A methionine, set on a β-strand just after a pair of tryptophans, marked the site examined on a RING-type domain-containing protein from Bacteroidota. The binder was a nanobody, and each mutant was built on the best design so far, the current lead, and compared with it. All structures and changes in binding described here were computed predictions, and none was measured.

The target sequence was: MPKSVEILCPKCDWKPDGRAWWMCTCGHLWNTFETGGRCPACRKQWEETQCPNDGGGCGAISPHLDWYRGLDDWLIEELEQITILSPA

The starting nanobody sequence was: QVQLQESGGGLVQAGGSLRLSCAASGRTSSIFNMGWFRKAPGKEREFVAAINWNDGSTYYADSVKGRFAFSRDNAKNTVYLQMNSLKPEDTAVYYCVAALLLYYGGREVLNSVYWGQGTQVTVSS

Predicted structure:
Amino acid sequence: MPKSVEILCPKCDWKPDGRAWWMCTCGHLWNTFETGGRCPACRKQWEETQCPNDGGGCGAISPHLDWYRGLDDWLIEELEQITILSPA
Amino acid sequence: QVQLQESGGGLVQAGGSLRLSCAASGRTSSIFNMGWFRKAPGKEREFVAAINWNDGSTYYADSVKGRFAFSRDNAKNTVYLQMNSLKPEDTAVYYCVAALLLYYGGREVLNSVYWGQGTQVTVSS
């Protein structure tokens, strides 16, 4: 079974705590990791996410996908399963 | 950087009114939203009101709708929260918050919000 994907700041390992730390340009405040970076009010997809200083984070800006630790390994394992099953 | 300075808090009797102010300084040209949140003892911070910096649209929590009015001074980087018909459950530290639209590597950044220091509002019964 593939390893689980974990969500952490790529710079300081701060973990989202379930609280709403991020605000969209439309004014909606939410936990961006509940939606994979998509604002649930206006549907804008956010590609860069700041680690919150006030929550004990570092303030660094990182690509949203970089927060998902282990995602590349999980995808490689899934692609290897598909490749084995697909005839050349 | 943005610095936020709240003022206007205090002690008021139930049914009374207060006006909070929040002055923004620093790199204010990137502000796209400002708002007010509050923190009461034993509760999480809760949304109170917000204003879109460009078009002036306002948004309110249901608990304050019709009693609180959010406005902006067009000549200054200052927002106001007029609080009317105050209730003891409005007692909290009120925080001004600002969100900036920044670009990094040519992309918009989902910012965490910037917070002011807070101003105490106490509503006595």

The first mutant combined N33M in CDR1 with E108Q in CDR3 and was predicted to be deleterious. It exchanged a small amide for a hydrophobic side chain and removed a negative charge. Neither it nor the starting nanobody could be placed reliably on the target, so no contact could explain the result.

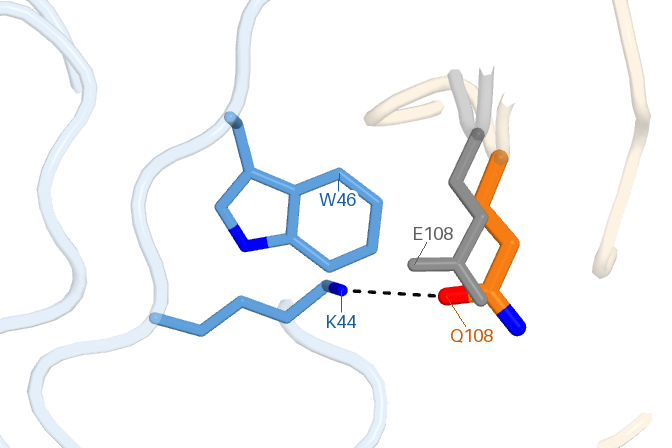
E108Q near target K44 and W46, with the old side chain gray, the new one orange and target residues blue, as in all close-ups. Only one of the repeated predictions is pictured each time, with dashes for its possible hydrogen bonds; the text goes by what most predictions agree on, which may be fewer bonds.

With E108H and S112T, both in CDR3, the modelled interaction became weaker. An imidazole replaced the carboxylate and the serine gained a methyl group, but the binding mode remained uncertain and the effects could not be separated. The starting sequence was kept.

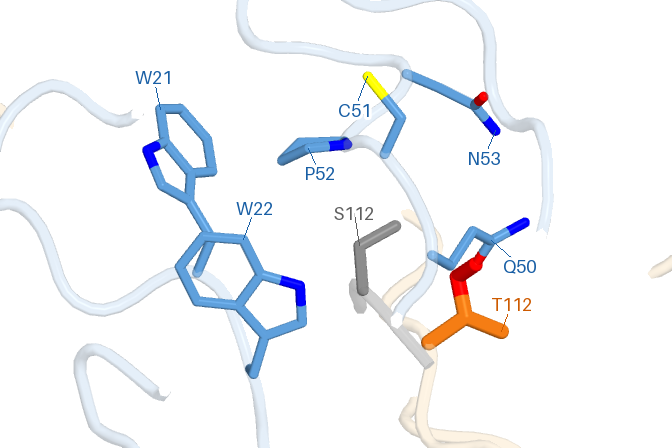
S112T beside target W21, Q50, P52 and N53.

N111T, also in CDR3, was expected to enhance affinity greatly and gave a new current lead. The nanobody now adopted a well-defined pose, although T111 itself only grazed target W21, W22, M23 and Q50. Such light contact hardly explained the gain. Threonine is β-branched and favors an extended backbone, so it may have helped this stretch of CDR3 to pair with the target's strands.

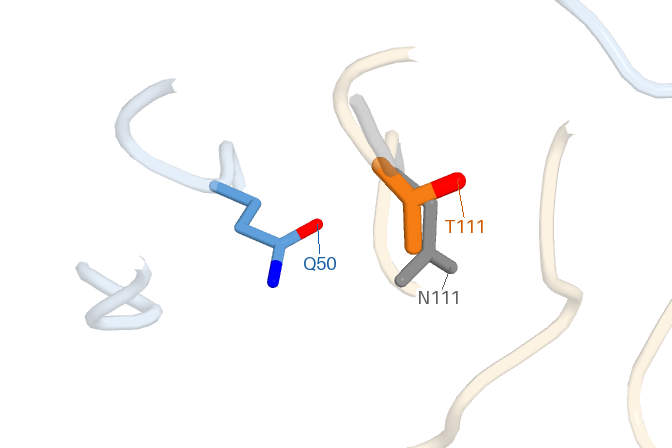
N111T next to target Q50.

The CDR1 substitution F32R was predicted to be beneficial and was carried forward. Phenylalanine had rested against target T25. Arginine preserved that contact and added a hydrogen bond to the backbone of target M23, which suggested an advantage for a long side chain able to donate to an exposed carbonyl. Meanwhile, framework W115 shifted its packing from target D54 to target L29.

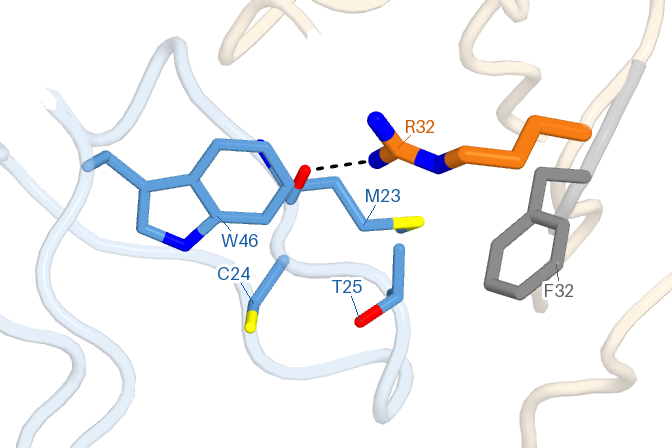
F32R with target M23, C24, T25 and W46.

Together, Y104D and L110I in CDR3 were expected to reduce affinity, and neither was kept. Like the tyrosine before it, D104 lay against target E48 and I61, but it brought a negative charge close to the glutamate. I110 kept the leucine's backbone hydrogen bonds to target E48 and Q50 and its packing with target W22, W30 and W46, while trading target T32 for M23 and T49. Charge repulsion was a plausible cause, though not an isolated one.

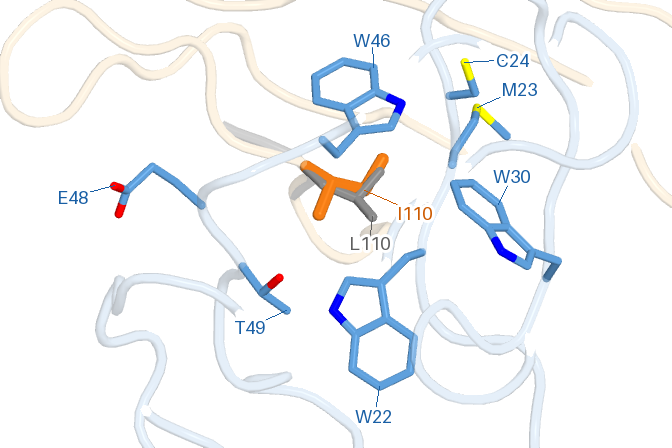
L110I among target W22, M23, W30, W46 and T49.

V113I weakened the modelled interaction. This CDR3 valine had formed a main-chain hydrogen bond with target W21 and nestled against target W21, M23 and L29. Isoleucine retained the bond but lost the tryptophan packing, and binder T111 lost a main-chain hydrogen bond to target M23. The extra carbon may have disturbed a close fit.

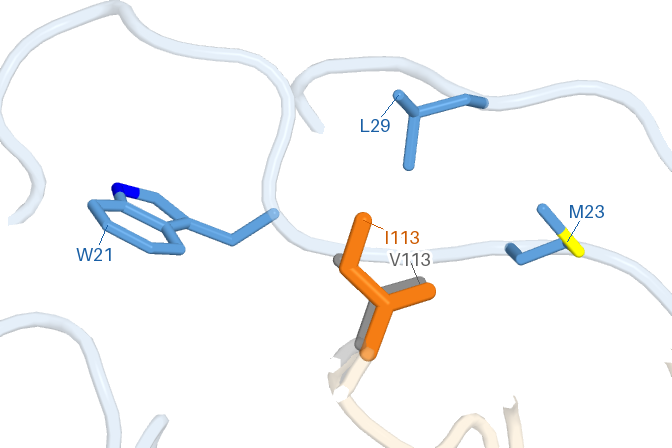
V113I against target W21, M23 and L29.

The CDR3 pair V109T and L110T was predicted to be strongly deleterious. In the current lead, V109 contacted target E48 and I61, while L110 sat among target W22, W30, T32 and W46. The mutant had no dependable binding mode. Making both positions more polar while shortening the leucine probably removed too much packing.

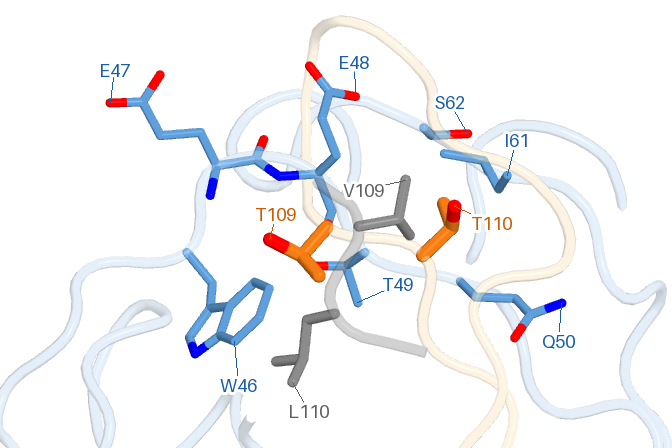
V109T and L110T, laid onto the earlier design's pose, near target W46, E48, Q50 and I61.

When Y59R in CDR2 was combined with R107K in CDR3, the modelled interaction grew stronger, and both entered the current lead. Y59 had merely brushed target C26, whereas arginine hydrogen-bonded to its backbone. K107 maintained the salt bridge to target E47 and the packing against target E48, and framework F37 gained contact with target M23. The new hydrogen bond offered a possible explanation, but neither substitution was tested alone.

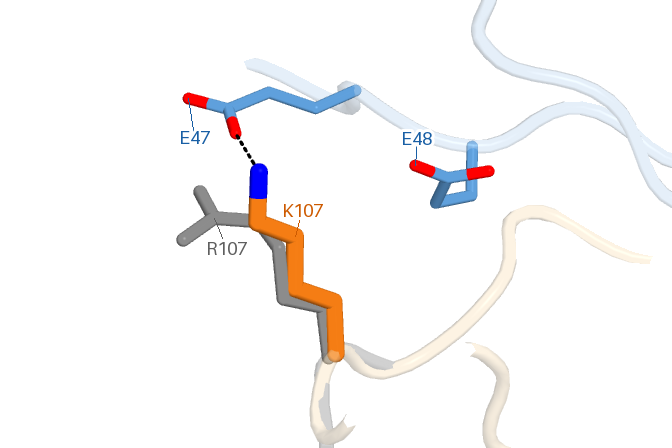
R107K beside target E47 and E48.

A mutant carrying N33H and T111S was expected to reduce affinity sharply. H33 reproduced the asparagine's contacts with target M23 and T25 and also reached target G27. S111 formed a main-chain bond with target M23 but lacked the packing that T111 by now made against target Q50. Binder R32 lost its hold on target M23 and T25, and binder F37 left the methionine, although binder E108 gained a salt bridge to target K44. Crowding in CDR1 or loss of the β-branch could have been responsible.

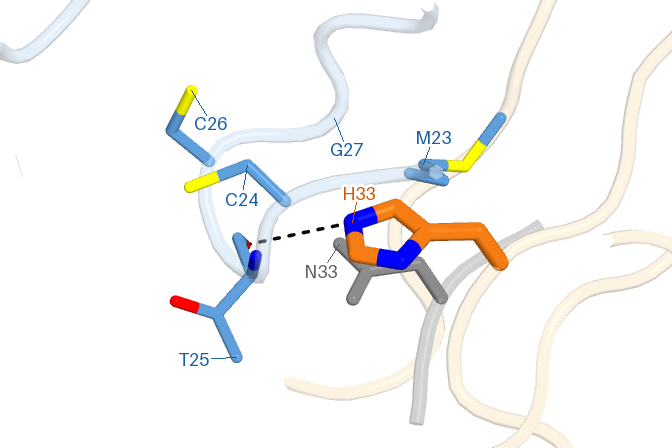
N33H alongside target M23, T25 and G27.

K107H with L110I made the modelled interaction much weaker. Lysine had paired with target E47 and leucine had occupied the target's tryptophan pocket, but the mutant could not be positioned with confidence. Histidine, being shorter and mostly uncharged, probably could not sustain the salt bridge, and the differently branched isoleucine may have added to the cost.

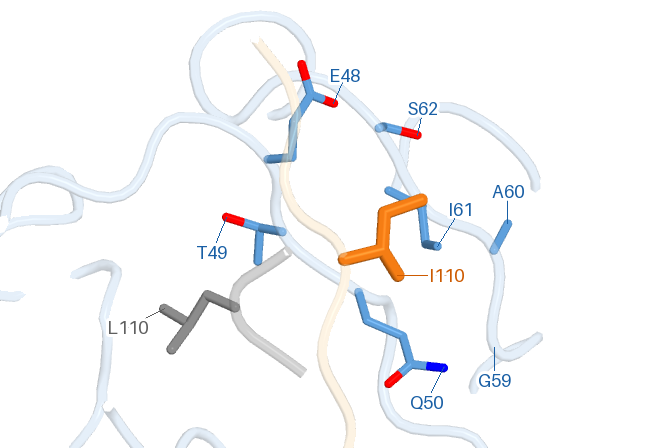
L110I, superimposed on the earlier design's pose, near target E48, T49, Q50 and I61.

The combination of K107Y and V109I was predicted to be highly deleterious. These positions left target E47, E48 and I61 for a different surface. Y107 contacted target I7 and F33 and hydrogen-bonded to target M1 and N31, while I109 lay against target M1 and L71. The relocation suggested that the original fit had been disrupted and that the new contacts were a poor replacement.

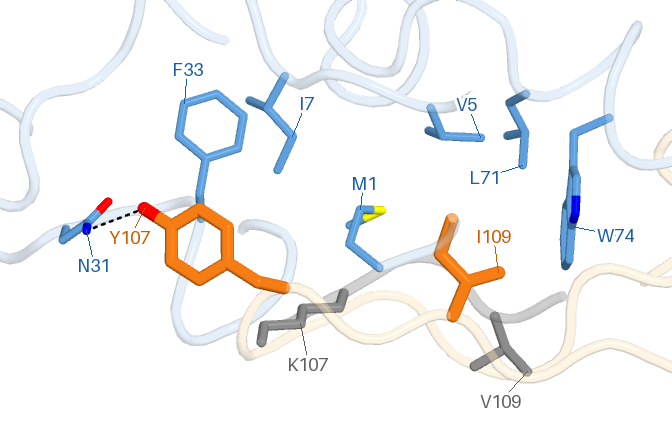
K107Y and V109I near target M1, I7, N31, F33 and L71, with the old binder laid onto the new pose.

V113F was expected to reduce affinity substantially. Valine had fitted against target M23 and L29 with its backbone bonded to target W21, whereas phenylalanine left the pose unresolved. Taken with the milder loss for isoleucine, this implied little spare room beside the paired backbones.

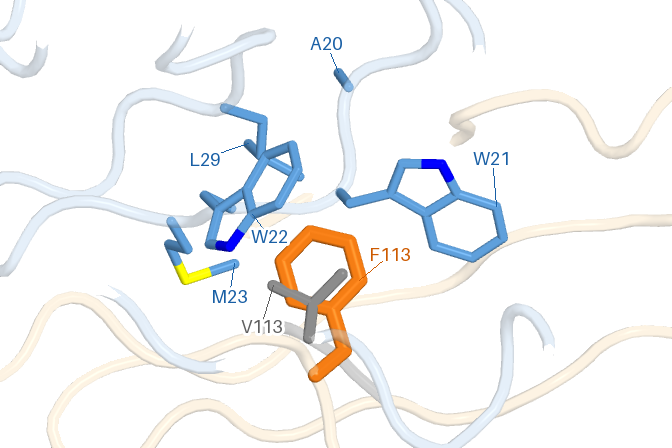
V113F with target A20, W21, M23 and L29.

On its own, R32Y was predicted to be deleterious. Tyrosine kept the arginine's contacts and added hydrogen bonds to the backbone of target C24 and T25, along with packing on that cysteine. However, binder N33 lost its packing against target T25, binder N52 lost its hydrogen bond to the same residue, and binder F37 parted from target M23. The local gains, and a salt bridge from binder E108 to target K44, apparently did not offset these losses.

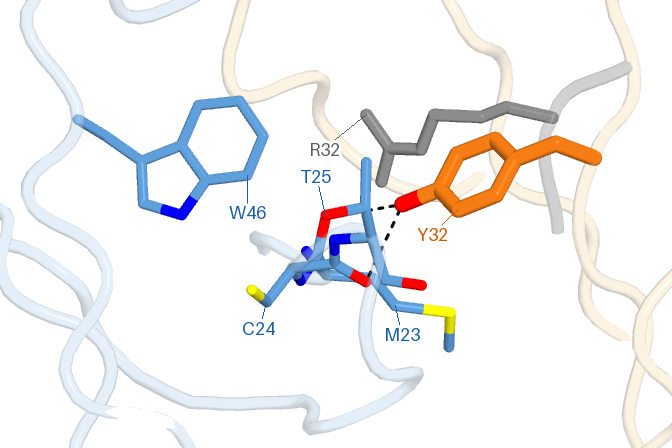
R32Y beside target M23, C24 and T25.

The modelled interaction became far weaker with V109I and S112D. I109 touched the same target residues as valine, E48 and I61. D112 kept the backbone bond to target Q50 and the contact with target P52, but exchanged the serine's side-chain bond to that glutamine for one to the backbone of target N53. Binder Y104 lost target I61 and binder F37 lost target M23, while binder E108 again paired with target K44. A carboxylate may have been poorly suited to the serine's niche, although the isoleucine could also have contributed.

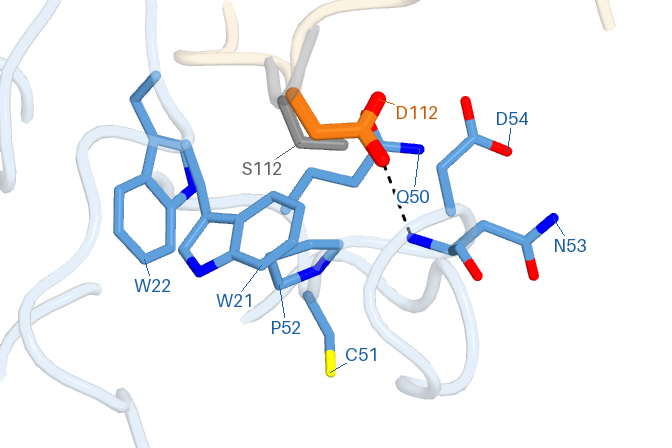
S112D near target Q50, P52, N53 and D54.

Introducing A99F and L110N into CDR3 was expected to reduce affinity markedly. Alanine had touched only target M23, whereas phenylalanine extended to target C24 and T25. N110 kept the backbone pairing and hydrogen-bonded to target M23 and T32, but lost target W30. The pose shifted, costing binder R32 its hydrogen bond and binder N33 its packing. The bulky ring may have displaced CDR1, though its effect was confounded with that of the asparagine.

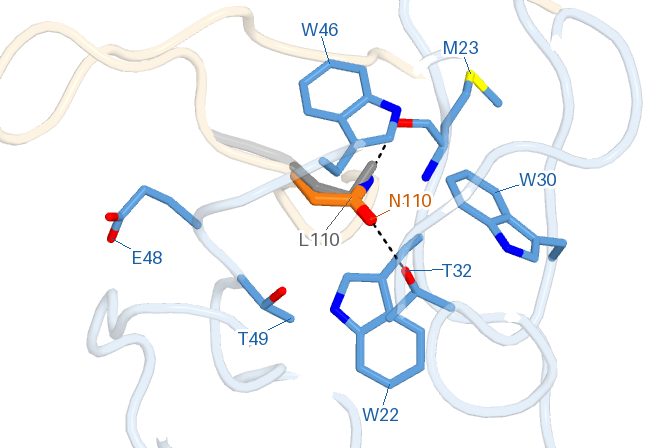
L110N among target W22, M23, W30, T32 and W46.

The reversion T111N was predicted to be strongly deleterious. As with serine, packing against target Q50 gave way to a main-chain bond with target M23, binder F37 lost that methionine, and binder E108 bridged to target K44. This single substitution confirmed the modelled preference for threonine. Both alternatives lacked its β-branch, consistent with a role in shaping the loop.

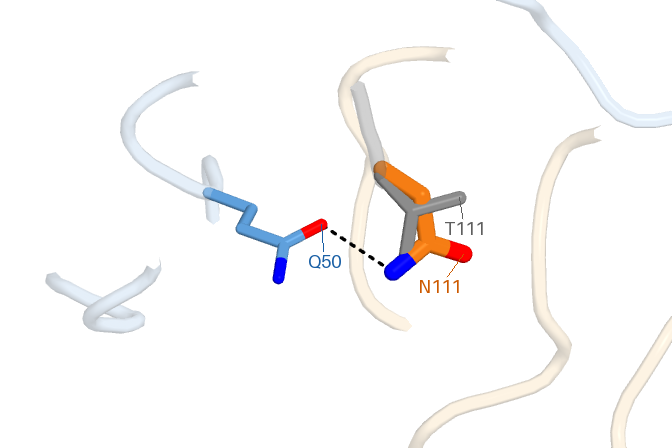
T111N next to target Q50.

L110Q was predicted to be neutral, and leucine was retained. Glutamine preserved the main-chain bonds to target E48 and Q50 and the packing with target W22, T32 and W46. It lost target W30 but hydrogen-bonded to target T32 and T49. The pocket thus seemed to accept a polar side chain long enough to fill it and find partners, which the shorter threonine and asparagine may have done less well.

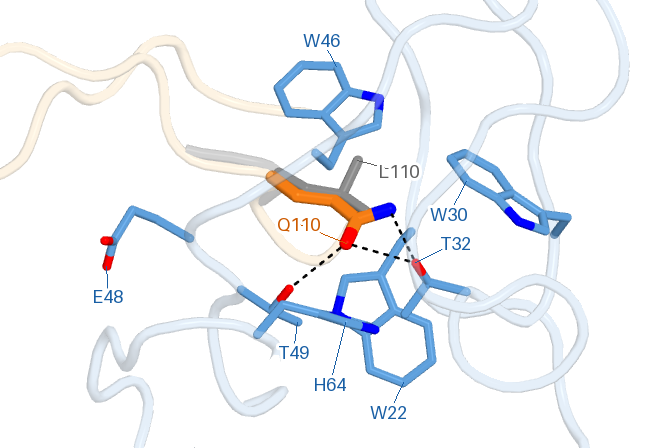
L110Q among target W22, W30, T32, W46 and T49.

The CDR3 substitutions L102M and Y104R were together expected to enhance affinity and were adopted. Methionine lay against target I61, as leucine had. Y104 had contacted only target I61 in the current lead, whereas arginine also packed against target E48 and P63 and formed a salt bridge with the glutamate. Charge complementarity would explain both this gain and the earlier loss with aspartate, although each came with a second substitution.

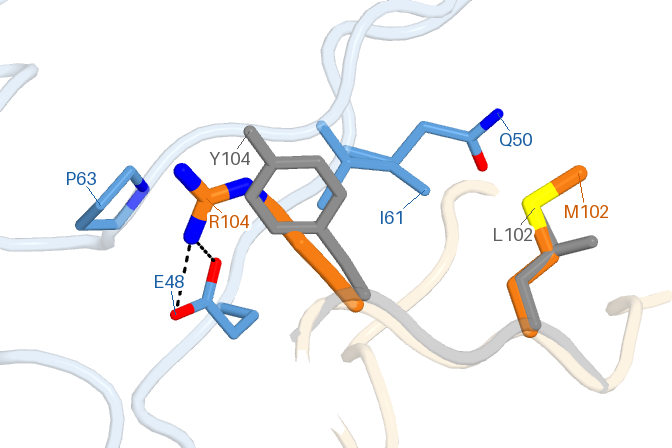
L102M and Y104R with target E48, Q50, I61 and P63.

This mutant was the best design overall. It carried F32R, Y59R, L102M, Y104R, R107K and N111T, had a confidently modelled interface, and was predicted to bind far more strongly than the starting nanobody.

Its sequence was: QVQLQESGGGLVQAGGSLRLSCAASGRTSSIRNMGWFRKAPGKEREFVAAINWNDGSTRYADSVKGRFAFSRDNAKNTVYLQMNSLKPEDTAVYYCVAALLMYRGGKEVLTSVYWGQGTQVTVSS

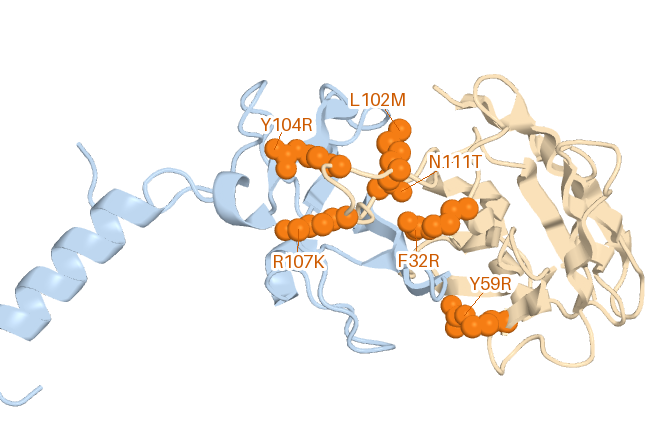
The final complex, with the target pale blue, the binder pale orange and side chains that differ from the start as orange spheres.

Overall, the predictions favored a binder whose CDR3 paired with the target's backbone, through position 110 at target E48 and Q50 and position 113 at target W21. Along this stretch, the clearest preferences were threonine at 111 and a compact valine at 113. Leucine or glutamine at 110 suited the tryptophan pocket. Evidence from paired substitutions supported valine at 109, serine at 112, alanine at 99, and positive charges at 104 and 107 facing target E48 and E47, with a hydrophobic residue at 102 covering target I61. Outside CDR3, the favored design used arginines at 32 and 59 and asparagine at 33 to engage the target backbone from M23 to G27.

The predictions disfavored extra bulk at binder position 113, aromatic residues at 32 and loss of the threonine at 111. Less certainly, they argued against acidic residues at 104 or 112, a large ring at 99, short polar residues at 110 and loss of the charge at 107. Added hydrogen bonds or salt bridges did not by themselves improve predicted binding when neighboring packing was lost.